# Mutating a nanobody against a putative Fis-like DNA-binding protein

The target is a putative Fis-like DNA-binding protein from Gammaproteobacteria: MSTDGHLNPQLNRSGSSLTDGLEGDQRSTPIRRCVHSELRRYFDMLDGEEPSNLYRMVIRQAEDALLEAVMRECRGNQTRAANWLGISRGNLRNKLANLSKK

The starting binder is a nanobody, numbered sequentially along its chain: QVQLQESGGGLVQAGGSLRLSCAASGTTISIYDMGWYRQAPGKERELVAGITLGGFIGYADSVKSRFTISRDNAKNTVYLQMNSLKPEDTAVYYCAAIGDDPERTKYWGQGTQVTVSS

Computed backbone of the complex, before any changes:
């Protein structure tokens, strides 16, 4: 999951267009940096043990935060929240059920 | 700076359960990654379970599905629930707080003995 955008002119003589694409995606976004930083700490903590369930672990944390924020802004209106999130109301209801599970 | 004290160890028959606690003082555990490690006689200390400050959890293959780590920041305590214990789980269990410094310094508790009889 993760993601995560102009250089020395001596580089190539193929024309000027090479320099246009280099800067666009070089910098990490805040969400990307957060995921990378947490995974680095996690892999270091595991000290060679193999991770498991990593996709769900990362995605659920981000998803829970997103759902909590949108539901708060929508004051609990699931139809409005589903529209804001771009998912079906059924899908949202299933995700909210998982959010209440600790 | 951080001080860790484990408790909950003891003698238990195979198939049994124990819950270890690691109480911290001198700082809050909310700023540390926390782990449980164990060391059997003649062996190197090995990771058993870890939980990052962000809530990512990992387990050694030998304990997956049987052990559960949890963190209670309000009580400044980390727990290890150990179920379906086996004689090979016999070891001294240590709690560790893992710093955010470049060396990832570990701060260790004093250890608690877990002995699983067959």
């Amino acid at each position: 999951m993760s993601t995560d955008g102009h250089l020395n002119p001596q580089l190539n003589r193929s024309g000027s267009s090479l320099t246009d694409g280099l800067e666009g995606d070089q910098r990490s976004t805040p969400i990307r940096r957060c995921v990378h930083s947490e995974l680095r700490r996690y892999f270091d903590m595991l000290d060679g043990e193999e991770p498991s369930n990593l996709y769900r672990m990362v995605i659920r944390q981000a998803e829970d935060a997103l759902l909590e924020a949108v539901m708060r802004e929508c004051r609990g209106n699931q139809t409005r929240a589903a529209n804001w999130l771009g998912i079906s109301r059924g899908n949202l209801r299933n995700k909210l059920a998982n959010l209440s599970k600790k | 700076q951080v001080q860790l004290q484990e408790s909950g160890g003891g003698l238990v028959q195979a198939g049994g359960s124990l819950r270890l606690s690691c109480a911290a003082s001198g700082t809050t555990i909310s700023i540390y990654d926390m782990g449980w490690y164990r060391q059997a006689p003649g062996k190197e200390r090995e990771l058993v379970a870890g939980i990052t400050l962000g809530g990512f959890i990992g387990y050694a293959d030998s304990v997956k599905s049987r052990f559960t780590i949890s963190r209670d920041n309000a009580k400044n305590t980390v727990y290890l629930q150990m179920n379906s214990l086996k004689p090979e789980d016999t070891a001294v269990y240590y709690c560790a707080a893992i710093g955010d410094d470049p060396e990832r310094t570990k701060y260790w508790g004093q250890g608690t003995q877990v002995t699983v009889s067959s």

Every structure and binding outcome here is a computer prediction, not a measurement.

The nanobody sits against a largely helical surface. In CDR2, F56 nestles among target E38, Y42, M57, V58 and Q61, while L53 rests on target R41. D33 in CDR1 and D100 in CDR3 form salt bridges to that same arginine, and binder R104 pairs with target D44. Each design mutates the template, meaning the best sequence so far.

## 1. G50R+G58Y

With G50R+G58Y, predicted binding comes out weaker than for the template. Both CDR2 glycines graze target M45, and G58 also skirts target Y42 and L46. The variant has no reliable pose, perhaps because large side chains crowd this close approach.

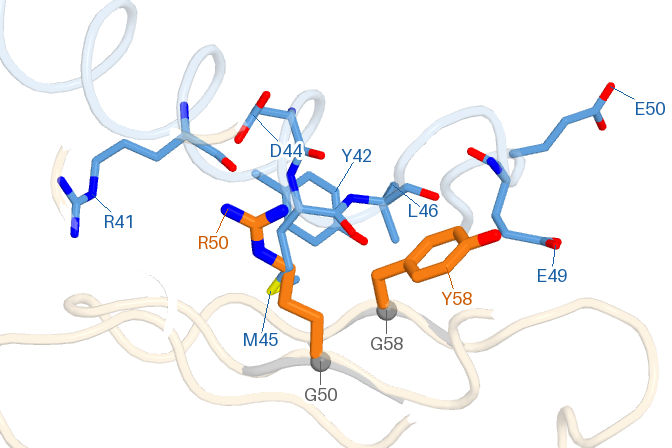
G50R+G58Y overlaid near target Y42, M45 and L46, with old side chains gray, new ones orange and target residues blue. These views use one predicted model apiece and draw its polar contacts as dashes; the text follows the consensus of the predictions, so the two can differ.

## 2. F56N+D100E

Predicted affinity for the F56N+D100E variant goes down, and no pose is convincing. Asparagine is a small, polar substitute for the ring lying against target Y42, M57 and V58. Glutamate keeps the charge that pairs with target R41 but lengthens its reach. Either could be responsible.

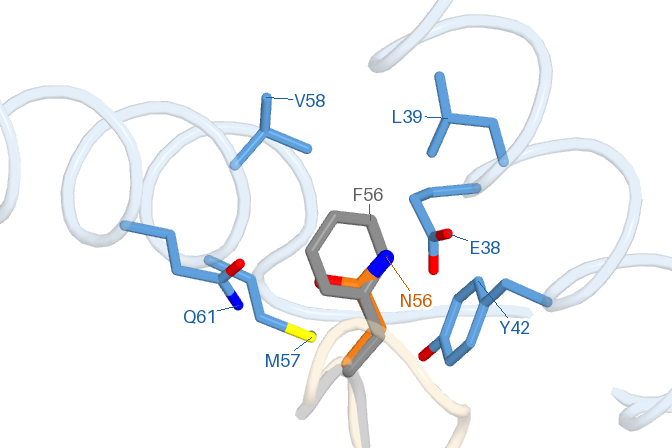
F56N overlaid near target Y42, M57, V58 and Q61.

## 3. L53S+G55L

The L53S+G55L variant is predicted to bind more strongly. In CDR2, serine mostly gives up leucine's packing on target R41, and L55 only brushes target E38 and Q61. Binder G54 and I57 lose backbone hydrogen bonds, but D33 now packs against target R41 and M45, and framework Y37 hydrogen-bonds to the M45 backbone. This reseating may explain the gain. The variant becomes the template.

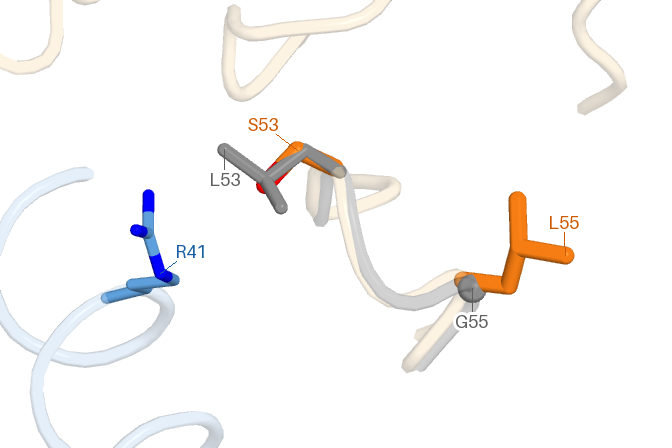
L53S+G55L beside target R41.

## 4. D33N

D33N leaves the nanobody a stronger predicted binder. Asparagine gives up the salt bridge to target R41 but keeps the packing on R41 and M45. Binder R104 also packs on target D44 and moves clear of R41's like charge. A neutral group may sit more comfortably against methionine than a carboxylate does. D33N is carried forward.

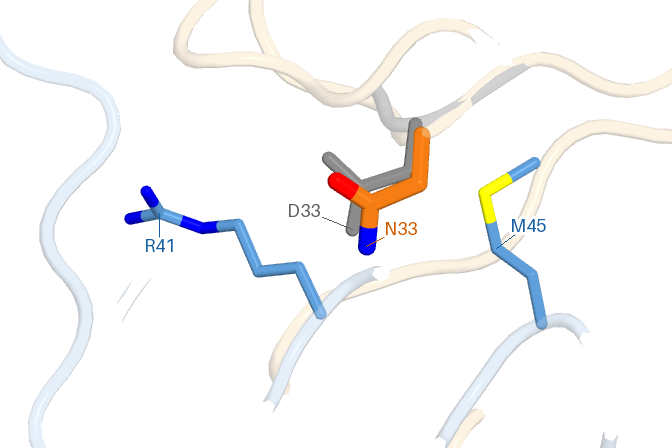
D33N beside target R41 and M45.

## 5. S30D

With S30D, computed binding comes out about equal to the template's. Neither serine nor aspartate at this CDR1 position holds a steady target contact, so the added charge has no evident partner. The template stays.

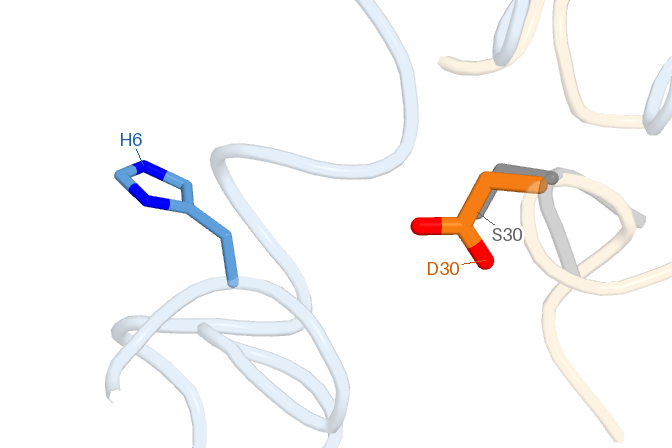
S30D shown with target H6.

## 6. S30L+L55S

Predicted affinity for the S30L+L55S variant drops sharply. Position 30 still has no lasting contact, and S55 only skims target M57 and Q61, yet the pose shifts. Binder G54 and I57 regain their backbone hydrogen bonds, while N33 loses its packing and Y37 its bond to target M45. This largely undoes the reseating in design 3, suggesting that the newer contacts matter more.

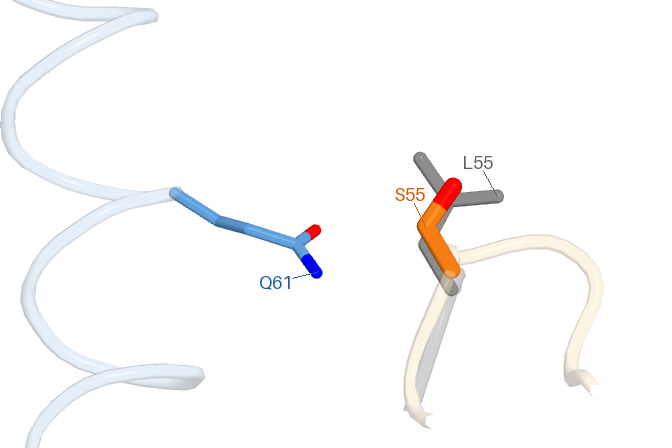
L55S beside target Q61.

## 7. S30D+R104N

The S30D+R104N variant is expected to bind about as strongly as the template, which stays. In CDR3, asparagine trades arginine's salt bridge with target D44 for a hydrogen bond and keeps the packing. Since S30D alone changes little, a neutral polar partner seems sufficient for D44.

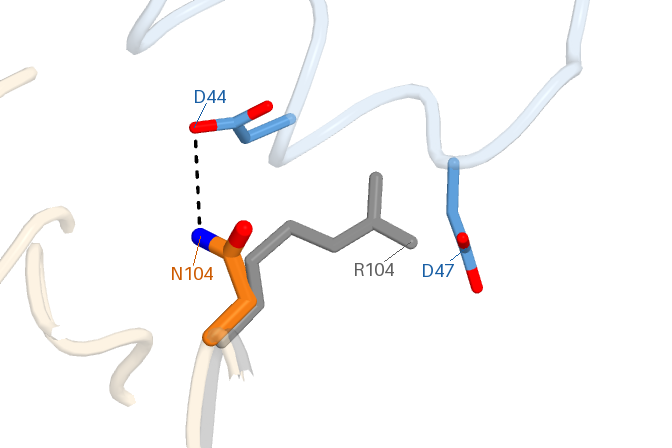
R104N beside target D44 and D47.

## 8. P102N

P102N leaves the nanobody about as good a binder in prediction. Neither residue at this CDR3 position engages the target consistently, and the loop apparently tolerates losing proline's rigidity. The template is unchanged.

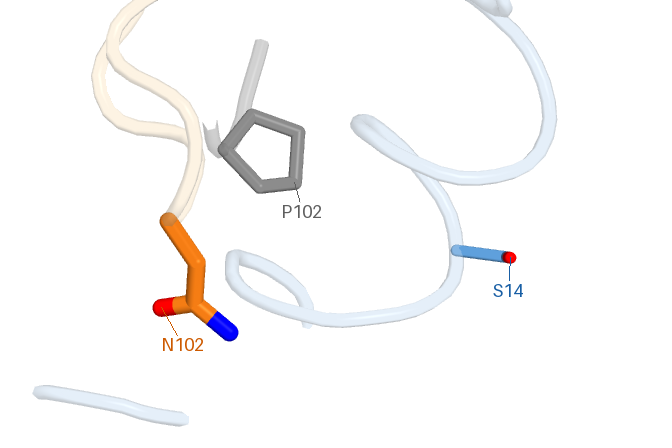
P102N shown with target S14.

## 9. L55G+Y59V

With L55G+Y59V, modelled binding comes out stronger than for the template. Both CDR2 side chains shrink, but position 55 still just grazes target E38 and Q61, and position 59 target Y42 and M57. These contacts do not explain the gain. Both mutations enter the template, restoring the original G55.

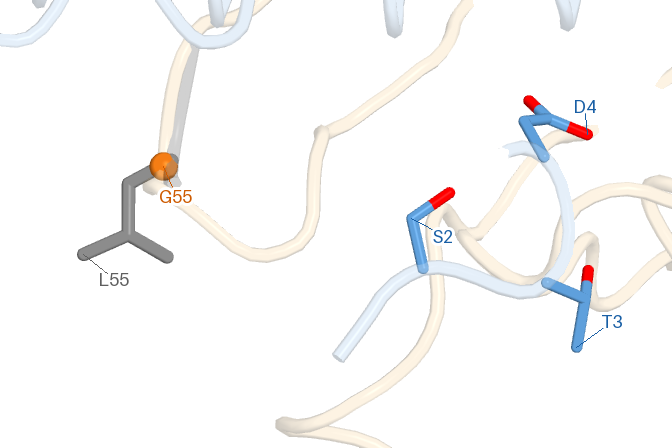
L55G shown with target S2, T3 and D4.

## 10. G50A+R104K

Predicted affinity for the G50A+R104K variant falls steeply, with no dependable pose. Lysine retains the charge that pairs with target D44, while alanine adds a methyl group near target M45. Because position 104 tolerates asparagine, crowding at 50 is the likelier cause, though it is not tested alone.

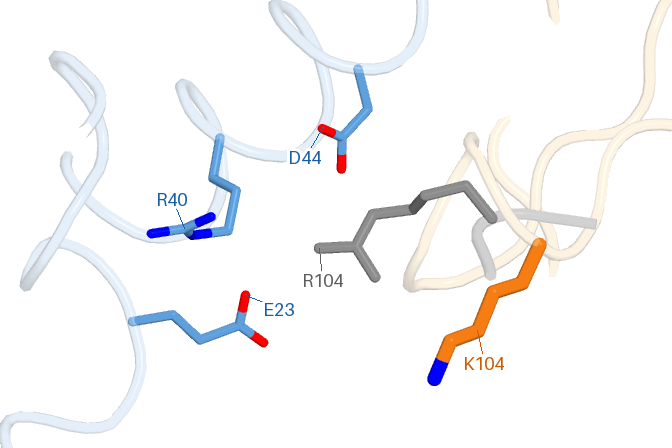
R104K overlaid near target E23, R40 and D44.

## 11. N33L+G54Q

The N33L+G54Q variant is predicted to bind much less strongly. L33 packs on target R41 and M45 as asparagine does, and Q54 packs on target E38, which glycine hardly reaches. However, binder T52 loses its packing on target R41 and Y42, and S53 loses the hydrogen bond it makes to R41 in the current template. The new side chains may displace these useful neighbors.

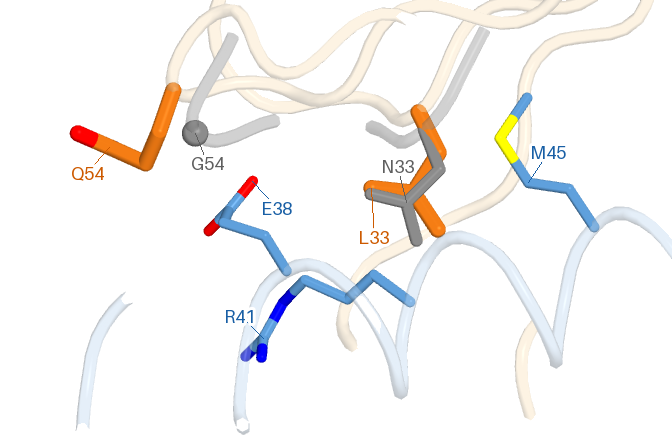
N33L+G54Q beside target E38, R41 and M45.

## 12. I57L+K106R

I57L+K106R leaves predicted binding about level. CDR2 position 57 hydrogen-bonds to target Q61 through its backbone, which leucine does too. In CDR3, R106 keeps lysine's salt bridge to target D47, adding packing there and a hydrogen bond to the target's D44 backbone. The extra contacts bring no clear benefit, so the template stays.

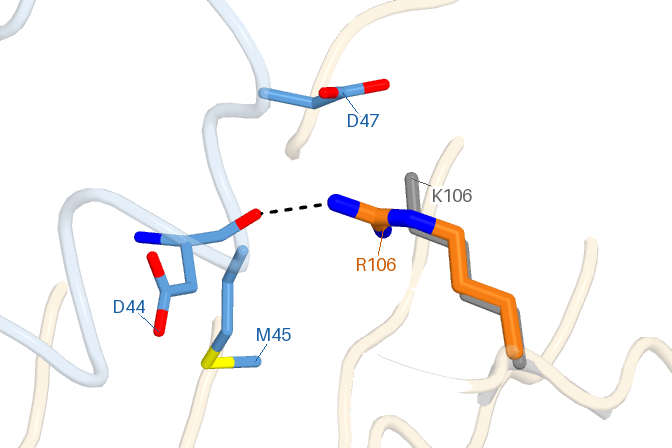
K106R beside target D44, M45 and D47.

## 13. G50D+D100N

With G50D+D100N, predicted binding comes out far weaker than for the template, and the pose is uncertain. Aspartate brings bulk and charge near the nonpolar target M45, while N100 cannot form a salt bridge to target R41. Both are plausible costs.

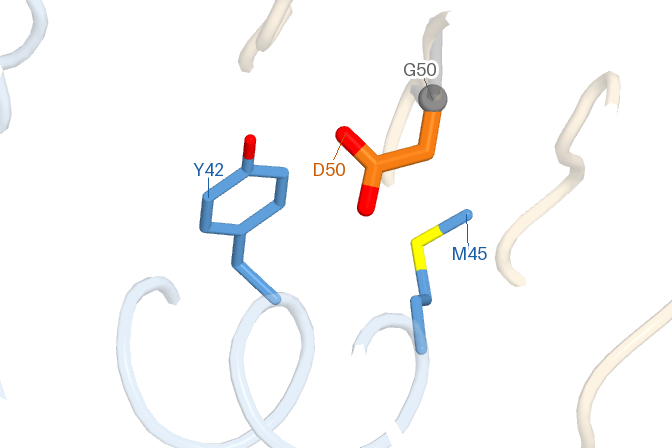
G50D overlaid near target Y42 and M45.

## 14. T52Y+S53Q

Predicted affinity for the T52Y+S53Q variant goes down markedly. In the template, T52 hydrogen-bonds to target E38 and packs on target R41 and Y42, while S53 hydrogen-bonds to R41. The variant finds no trustworthy pose, possibly because larger side chains cannot fit where these short hydroxyl-bearing ones do.

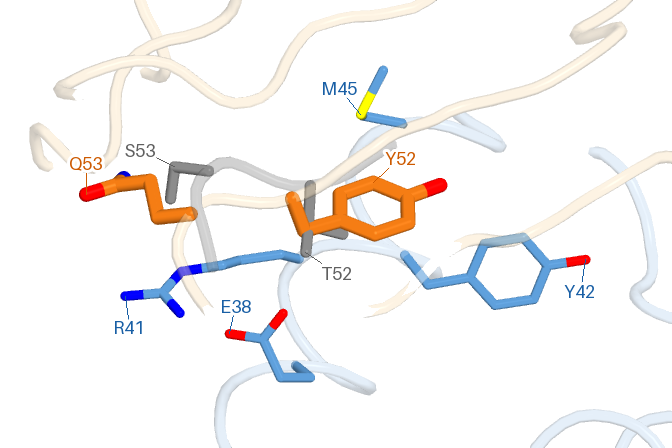
T52Y+S53Q beside target E38, R41, Y42 and M45.

## 15. S53Y+V59Y

The S53Y+V59Y variant is expected to bind far less strongly. Y53 packs on target R41 in place of serine's hydrogen bond. Y59, like valine, makes only glancing contact with target Y42 and M57. The lost bond may matter, but this design also reverses part of design 9.

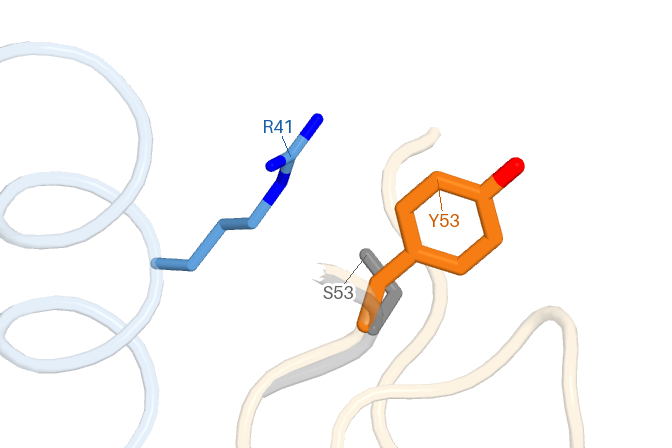
S53Y beside target R41.

## 16. S53R+F56L

S53R+F56L leaves the nanobody a weaker predicted binder. R53 packs on target R41 but replaces a hydrogen bond with like-charge proximity. L56 keeps contact with target E38, L39 and M57 but loses Y42, V58 and Q61. New hydrogen bonds to E38, involving the backbone at binder positions 54 and 56, apparently do not compensate.

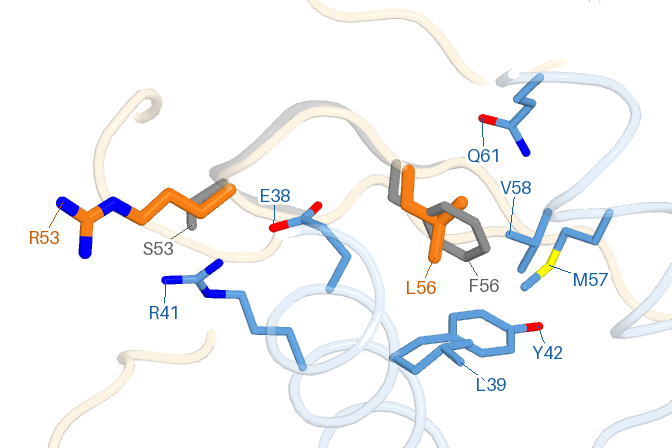
S53R+F56L beside target E38, R41, Y42, V58 and Q61.

## The final design

The best overall is design 9, carrying D33N+L53S+Y59V relative to the start: QVQLQESGGGLVQAGGSLRLSCAASGTTISIYNMGWYRQAPGKERELVAGITSGGFIGVADSVKSRFTISRDNAKNTVYLQMNSLKPEDTAVYYCAAIGDDPERTKYWGQGTQVTVSS

It is predicted to bind far better than the starting nanobody, with moderate confidence in its interface.

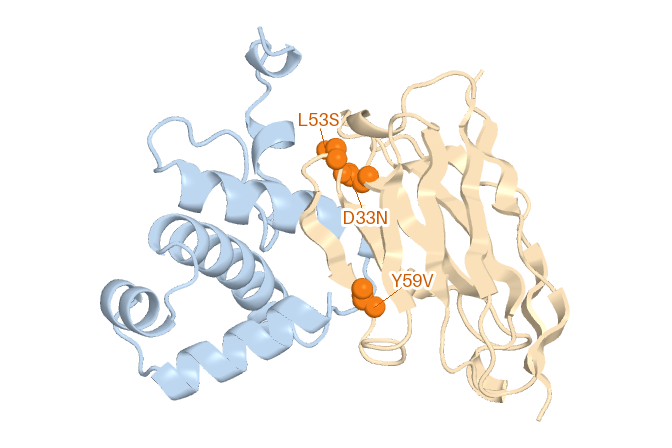
The whole final complex, with the target pale blue, the binder pale orange and side chains that differ from the start as orange spheres.

## What this target wants

The predictions favor an aromatic F56 against the patch around target Y42, M57 and V58. Around target R41, they favor neutral N33, short polar T52 and S53, and acidic D100. Framework Y37 and L47 supply a hydrogen bond and nonpolar packing at target M45. Target D44 accepts arginine or asparagine at binder position 104, and target D47 pairs with lysine or arginine at 106.

The predictions disfavor replacing G50, enlarging positions 52 to 54, shrinking F56 or altering D100, although all these warnings come from paired mutations. The best design also has small residues at 55 and 59, for reasons the contacts leave open.